Shaping a nanobody against a Bacillota HMA domain

The surface this nanobody covers consists of two helical stretches and their neighboring loops, where charged and polar side chains mix with alanine and leucine. It belongs to an HMA domain-containing protein from Bacillota.

Target: MADLVATSLKVYGMRDAAAAQRAYDALRQIDGVQQISMNVTLRRINVTHTPRRGITQELVAALRSLGFYAQQKG

Starting nanobody: QVQLQESGGGLVQPGGSLRLSCAASGFTSSINSMRWYRQAPGEEREFVAFIYVDINIPNYADSVKGRFTISRDNGKNTLYLQMNSLKPEDTAVYFCVASLPGYRKSWGQGTQVTVSS

Here is the predicted structure of the unmutated complex.
């Protein structure tokens, strides 16, 4: 059984479907990411991923580098 | 297809420096981003640094900020990792990874870095 955890992100800047797709693509490129659930209305992205050192920082940095505001939430 | 070859690893004393290279070949224009990960024996893989090819903005793990610098050579499709102020905790195999269209990834074979007195 895979050992998976979830990280919840608050994300601003997903103004339309194309922006949401760019955010999805950026997170999908990261090693260990298995599922991404997006709620644009609530400005939330939930990422199911393997646990490894630095992955949550990597998720946030990927979005911020593309111009989104992104912050890990509990 | 994209192929990656790392080099530049070795044995160095604490406080020393090494420069890792990752040479990319094949359809390198398809690369979206490049990353360094590292893995020590018995440990899970750890994020080190990444860069998006188009915007060329480097990003680092907190554990290496201020000591490591990621960069790309525009003309040679080569990713670099300059590692300064090395600590024993930096001992690991370092992997270069390219992200490609269709959520595909190409991995290098890895290069060993050992920091020991």
């Amino acid at each position: 059984m895979a050992d998976l955890v979830a990280t919840s992100l608050k994300v601003y800047g997903m103004r339309d479907a194309a922006a949401a797709q760019r955010a999805y693509d950026a997170l999908r490129q990261i090693d260990g990411v298995q599922q991404i659930s997006m709620n644009v209305t609530l400005r939330r992205i939930n990422v199911t991923h393997t646990p490894r050192r630095g992955i949550t920082q990597e998720l946030v940095a990927a979005l911020r580098s593309l111009g989104f505001y992104a912050q890990q939430k509990g | 297809q994209v192929q990656l070859q790392e080099s530049g690893g070795g044995l160095v004393q604490p406080g020393g420096s090494l420069r890792l290279s990752c040479a990319a070949s094949g359809f390198t224009s398809s690369i979206n981003s490049m990353r360094w990960y590292r893995q020590a024996p018995g440990e899970e893989r750890e994020f080190v640094a990444f860069i998006y090819v188009d915007i060329n903005i480097p990003n680092y793990a907190d554990s290496v900020k201020g000591r490591f610098t990621i960069s790309r050579d525009n003309g040679k499709n080569t990713l670099y990792l300059q590692m300064n102020s090395l600590k024993p905790e930096d001992t690991a195999v370092y992997f270069c990874v390219a992200s490609l269209p269709g959520y595909r990834k190409s991995w290098g074979q890895g290069t060993q870095v050992t920091v020991s007195s």

All structures and binding effects here come from computer predictions of the complex, with nothing measured. Residues are numbered sequentially along each chain, without an antibody numbering scheme. Mutations are always in the binder, and each variant is compared with the parent sequence, the best design up to that point.

Q: Binder S33, in CDR1, hydrogen-bonds to target Q29. What does S33T do?

A: Predicted binding is weaker. Threonine keeps the hydroxyl and the bond to Q29, so the contacts do not explain the loss.

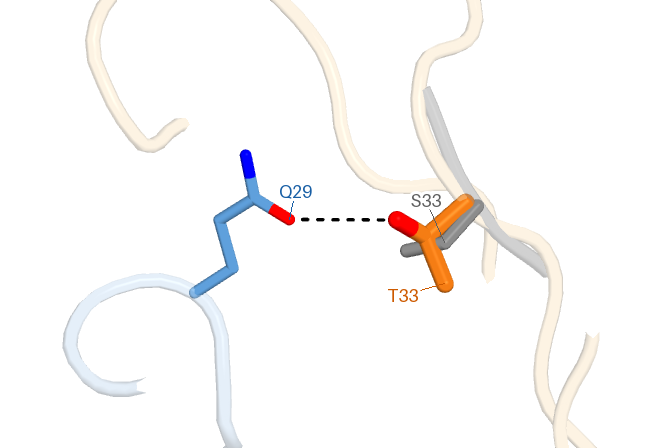
S33T beside target Q29, with the old side chain gray, the new one orange and target residues blue. Only one of the repeated predictions is pictured each time, with dashes for its possible hydrogen bonds; the discussion ignores those that don't recur across predictions.

Q: R35 in CDR1 forms a salt bridge with target E58. Y52 in CDR2 bonds to the backbone of target A62 and lies against A62, S65 and L66. How does R35Q with Y52I fare?

A: It ranks far lower, and the model cannot place it reliably. Glutamine lacks the charge and isoleucine lacks the ring and hydroxyl, so either could be responsible.

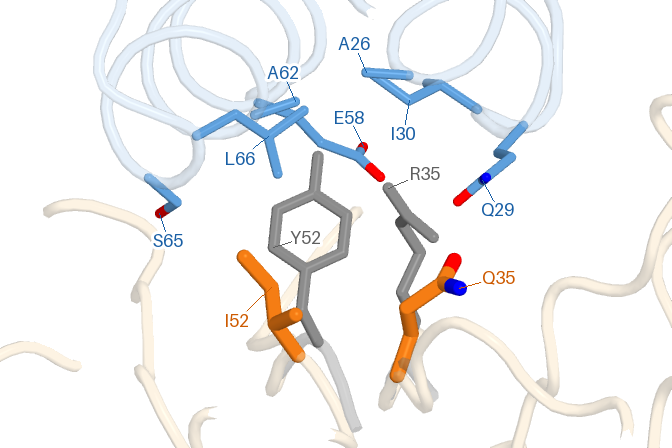
R35Q and Y52I, overlaid on the parent's pose, with target E58, A62, S65 and L66.

Q: I55 in CDR2 rests on target S65. Y103 in CDR3 lies against target Y24, D25 and R28, hydrogen-bonding to D25. What follows from I55L with Y103F?

A: Computed binding goes down. L55 only grazes S65 and L66, while F103 keeps D25 and R28 but loses Y24 and the hydrogen bond. The missing hydroxyl is a plausible cause, though I55L may contribute.

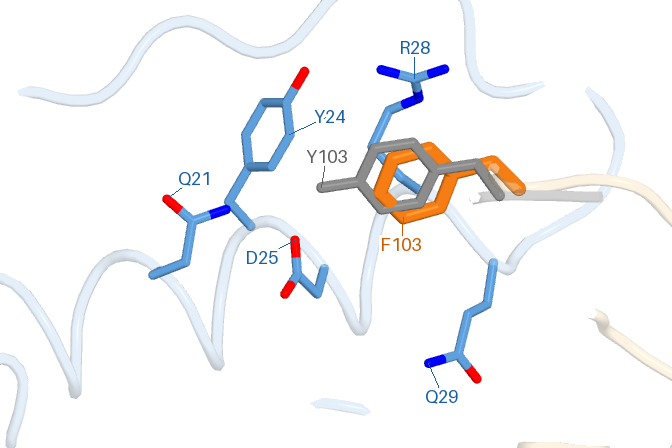
Y103F with target Y24, D25 and R28.

Q: F50 in CDR2 covers target A61 and A62, while Y103 meets target Y24, D25 and R28. What about F50K with Y103N?

A: The variant is much less likely to bind, by the model, and has no dependable pose. A charge probably suits the alanine patch poorly, and asparagine offers less surface than tyrosine.

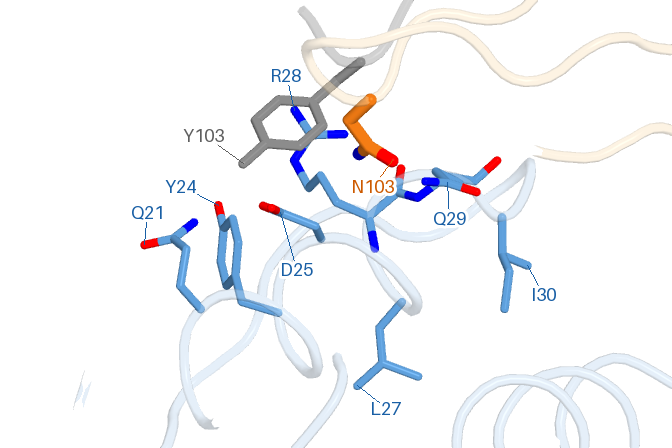
Y103N, overlaid on the parent's pose, with target Y24, D25 and R28.

Q: Y52 sits on target A62, S65 and L66, and K105 in CDR3 runs along target Q29, I30 and D31. What happens with Y52S and K105H?

A: Predicted binding is much weaker, and the placement is uncertain. Both side chains are shorter and histidine is mostly uncharged, which may leave both patches poorly covered.

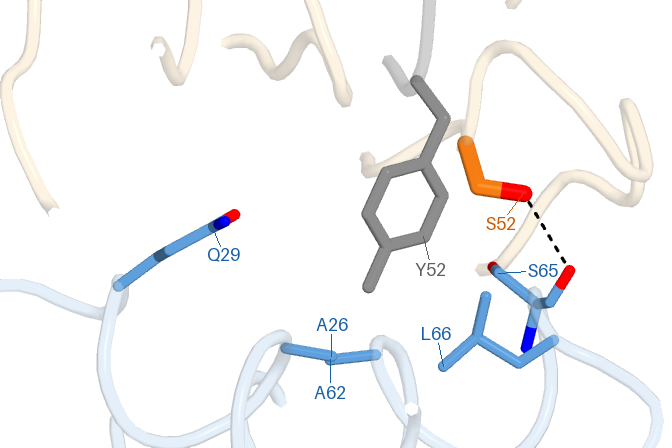
Y52S with target A62, S65 and L66.

Q: S33 bonds to target Q29, and K105 touches target Q29, I30 and D31. How does S33T do alongside K105R?

A: This pair ranks higher, and both mutations enter the parent sequence. T33 keeps its bond, while R105 forms a salt bridge with D31 and bonds to the Q29 backbone. Binder R35 also gains a bond to Q29, although binder Y37 stops packing against D31. Since S33T alone ranks lower, the likely source of the gain is arginine, whose broad charged tip can serve two partners.

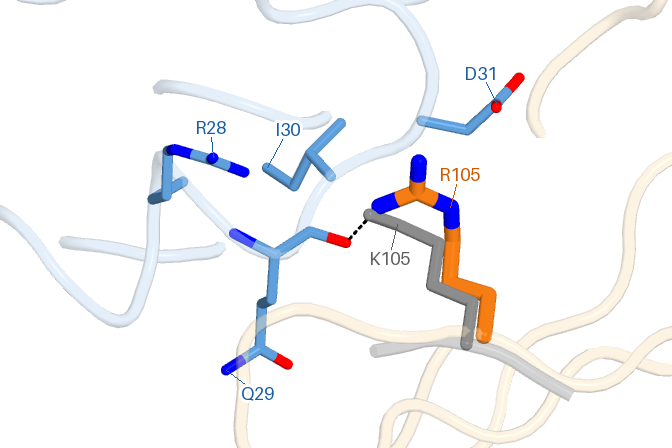
K105R with target Q29, I30 and D31.

Q: In CDR2, I55 now just brushes target S65 and L66, and I57 just brushes S65. What comes of I55T with I57H?

A: Computed binding goes up, and both are carried forward. T55 has no stable target contact, but H57 hydrogen-bonds to S65. A polar partner for that serine may help, as may removing a little-used hydrophobic side chain at 55. Binder R105 now also lies near the like charge of target R28.

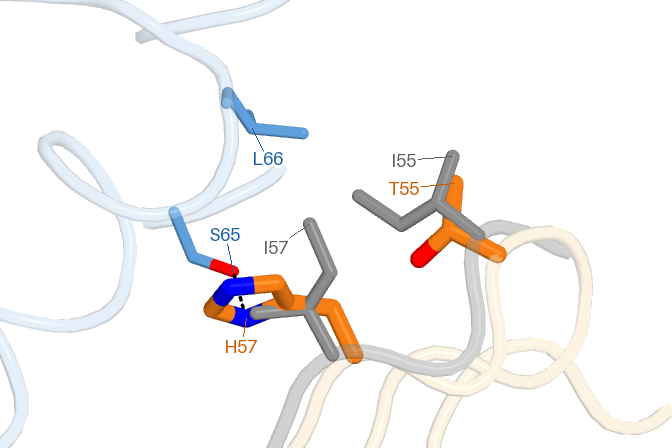
I55T and I57H with target S65 and L66.

Q: H57 bonds to target S65, and R105 engages target D31 and the Q29 backbone. What if H57I and R105K restore the original residues?

A: The change is expected to reduce affinity. I57 hardly reaches S65. K105 bonds to the Q29 backbone and touches Q29, I30 and D31, but makes no salt bridge. The two lost polar links probably outweigh any relief from repulsion by target R28.

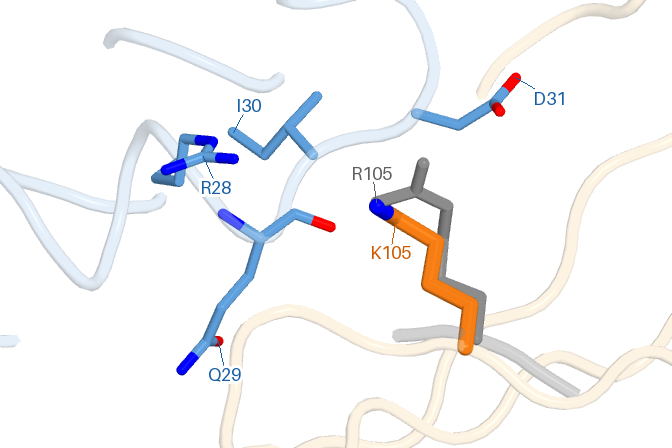
R105K with target R28, Q29, I30 and D31.

Q: Y52 bonds to the backbone of target A62, and R105 pairs with target D31. How does Y52F with R105T compare?

A: Computed binding falls sharply. F52 keeps S65 and L66 but loses A62, T105 merely skims Q29, and binder H57 loses its bond to S65. Giving up polar anchors on both helical stretches is the likely cost.

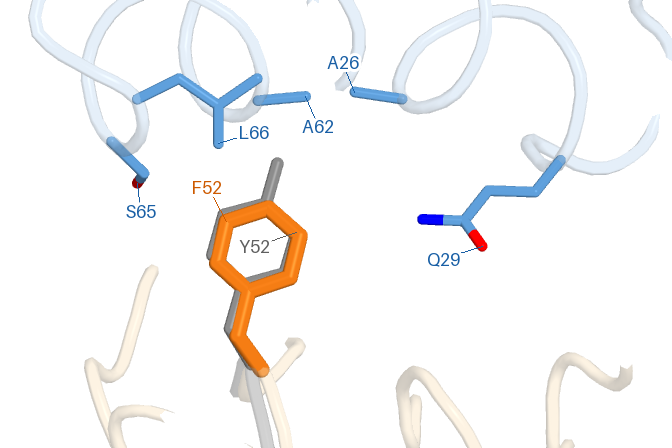
Y52F with target A62, S65 and L66.

Q: H57 bonds to target S65, and S99 in CDR3 rests against target Q29. What is the effect of H57I with S99A?

A: The variant ranks lower. A99 still touches Q29, whereas I57 cannot hydrogen-bond to S65. That points toward position 57, without clearing the alanine.

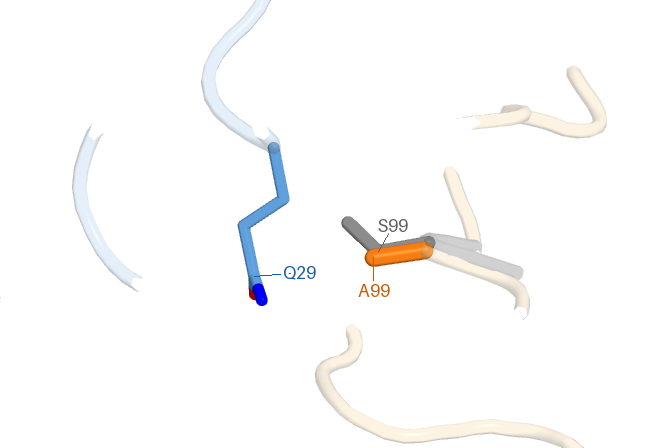
S99A with target Q29.

Q: S99 touches target Q29 without a hydrogen bond. What does S99N do by itself?

A: Predicted binding is stronger, and N99 joins the parent sequence. It stays against Q29 and adds a bond to that residue's backbone, while binder Y103 gains contact with Q29 too. The amide probably reaches a partner that serine is too short for.

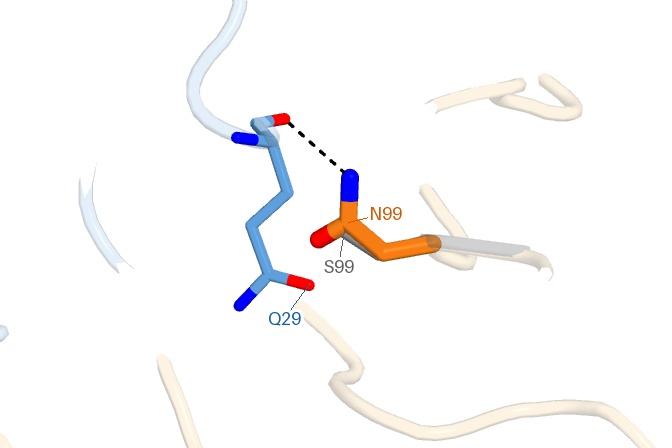
S99N with target Q29.

Q: F50 now lies across target E58, A61 and A62. How does F50L fare?

A: It ranks much lower. L50 keeps the alanines but loses E58. Binder framework residue F47 also loses its backbone bond to target R53 and its contacts with G54 and Q57. The ring seems to support the neighboring interface in a way that leucine, though hydrophobic, does not.

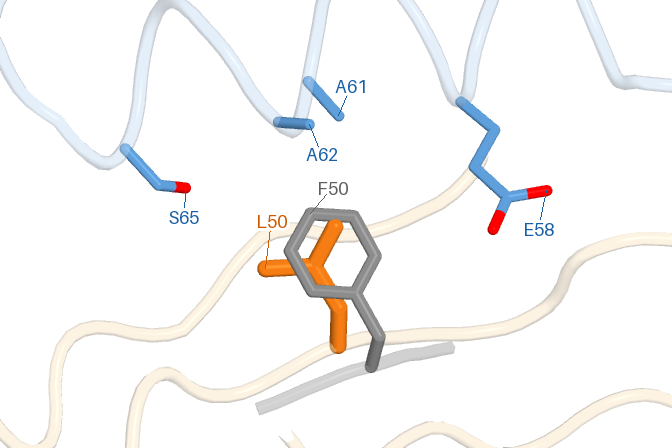
F50L with target E58, A61 and A62.

Q: N32 in CDR1 lightly touches target Q29. N59 in CDR2 rests on target A61 and bonds to S65. What about N32L with N59D?

A: By the model, binding is far less likely, and no trustworthy pose emerges. Aspartate replaces a hydrogen-bond donor with a charge, and leucine could disturb CDR1. The two effects cannot be separated.

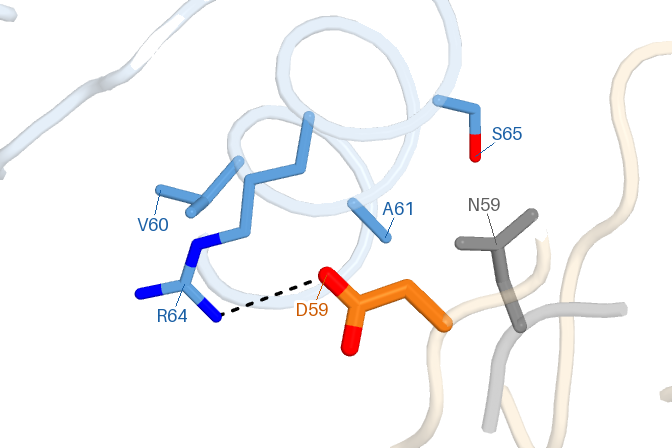
N59D with target A61, R64 and S65.

Q: N59 bonds to target S65, and Y103 bonds to target D25 while touching Y24, R28 and Q29. What do N59Y and Y103F do together?

A: Predicted binding is far weaker. Y59 lies against A61 and S65 without a hydrogen bond, and F103 loses Y24 and the D25 bond. Binder H57 also loses its bond to S65, suggesting that the bulky tyrosine unsettles its neighbors.

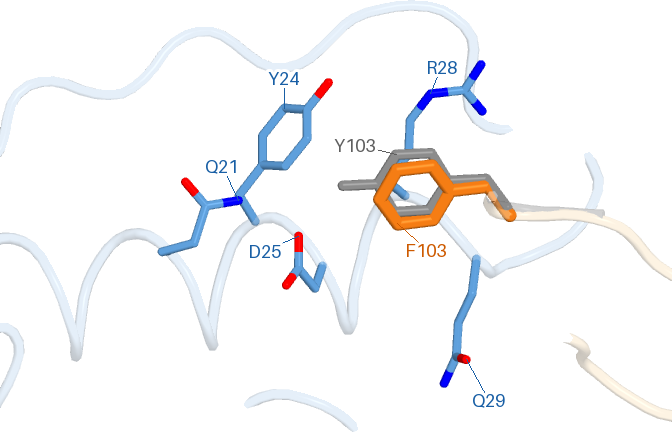
Y103F with target Y24, D25, R28 and Q29.

Q: Y52 covers target A62, S65 and L66, and R105 holds target Q29 and D31. Where does Y52Q with R105T land?

A: It ranks below the parent sequence. Q52 bonds to S65, but binder H57 and N59 both lose their bonds to that serine, and T105 scarcely meets Q29. One new bond apparently cannot repay these losses and the missing ring.

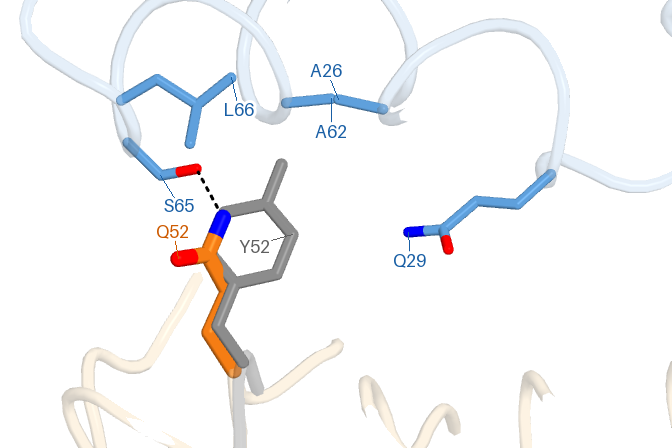
Y52Q with target A62, S65 and L66.

Q: Y103 spans target Y24, D25, R28 and Q29, while R105 bonds to target Q29 and D31. What results from Y103D with R105K?

A: Computed binding goes down. D103 forms a salt bridge with R28 but leaves the other three residues, and K105 only rests against D31. The new charge pair seems worth less than what the two mutations remove.

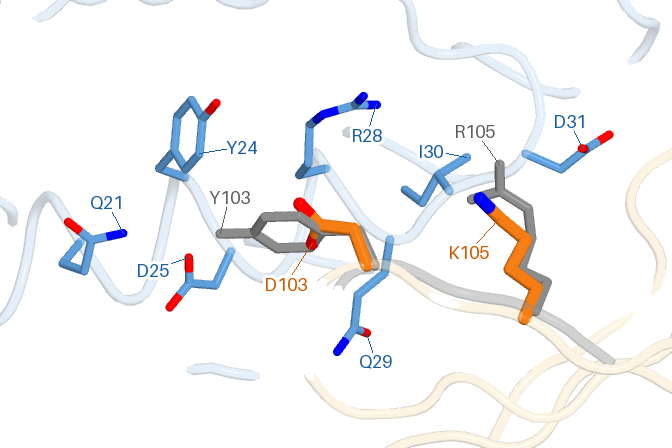
Y103D and R105K with target Y24, D25, R28, Q29 and D31.

Q: H57 touches and bonds to target S65, and N99 bonds to the backbone of target Q29. How does H57I with N99S compare?

A: These mutations are expected to reduce affinity. I57 makes only faint contact with S65, and S99 touches Q29 without bonding. Both lost hydrogen bonds probably matter.

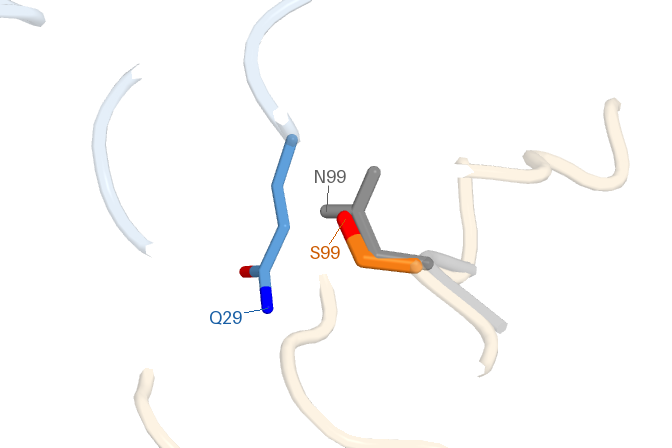
N99S with target Q29.

The best design overall carries S33T, I55T, I57H, S99N and K105R. It ranks far higher than the start, and the model is confident in its interface.

Final nanobody: QVQLQESGGGLVQPGGSLRLSCAASGFTSSINTMRWYRQAPGEEREFVAFIYVDTNHPNYADSVKGRFTISRDNGKNTLYLQMNSLKPEDTAVYFCVANLPGYRRSWGQGTQVTVSS

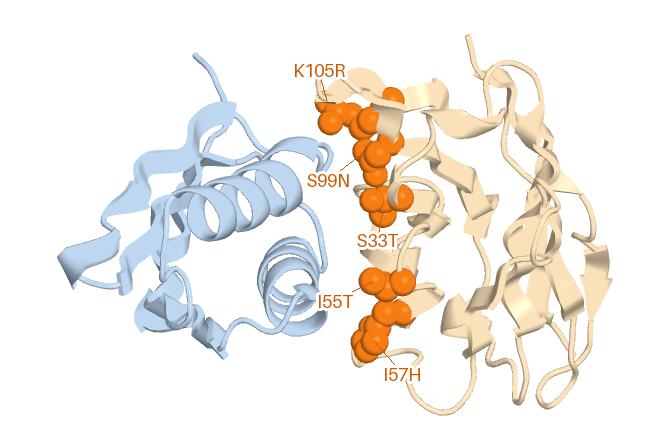
The final complex, with the target pale blue, the binder pale orange and side chains that differ from the start as orange spheres.

On this target, the predictions favor aromatic rings over the helices, flanked by polar side chains long enough to reach their partners. Binder F50 covers target E58, A61 and A62, and Y52 and Y103 pair a ring with a hydroxyl that bonds to the A62 backbone and D25, respectively. Target S65 suits hydrogen-bonding partners such as binder H57 and N59. Around target Q29 and D31, the model prefers asparagine at 99 and arginine at 105. Binder R35 pairs with target E58 in every parent sequence, and the untested framework residues Y37, R45 and F47 meet target E58, D31 and R53.

The predictions argue against shrinking the rings, removing the tyrosine hydroxyls, shortening R105, or trading the polar partners of S65 for hydrophobic bulk. The evidence is most direct for F50 and N99, each tested by a single mutation, while most other preferences are inferred from pairs.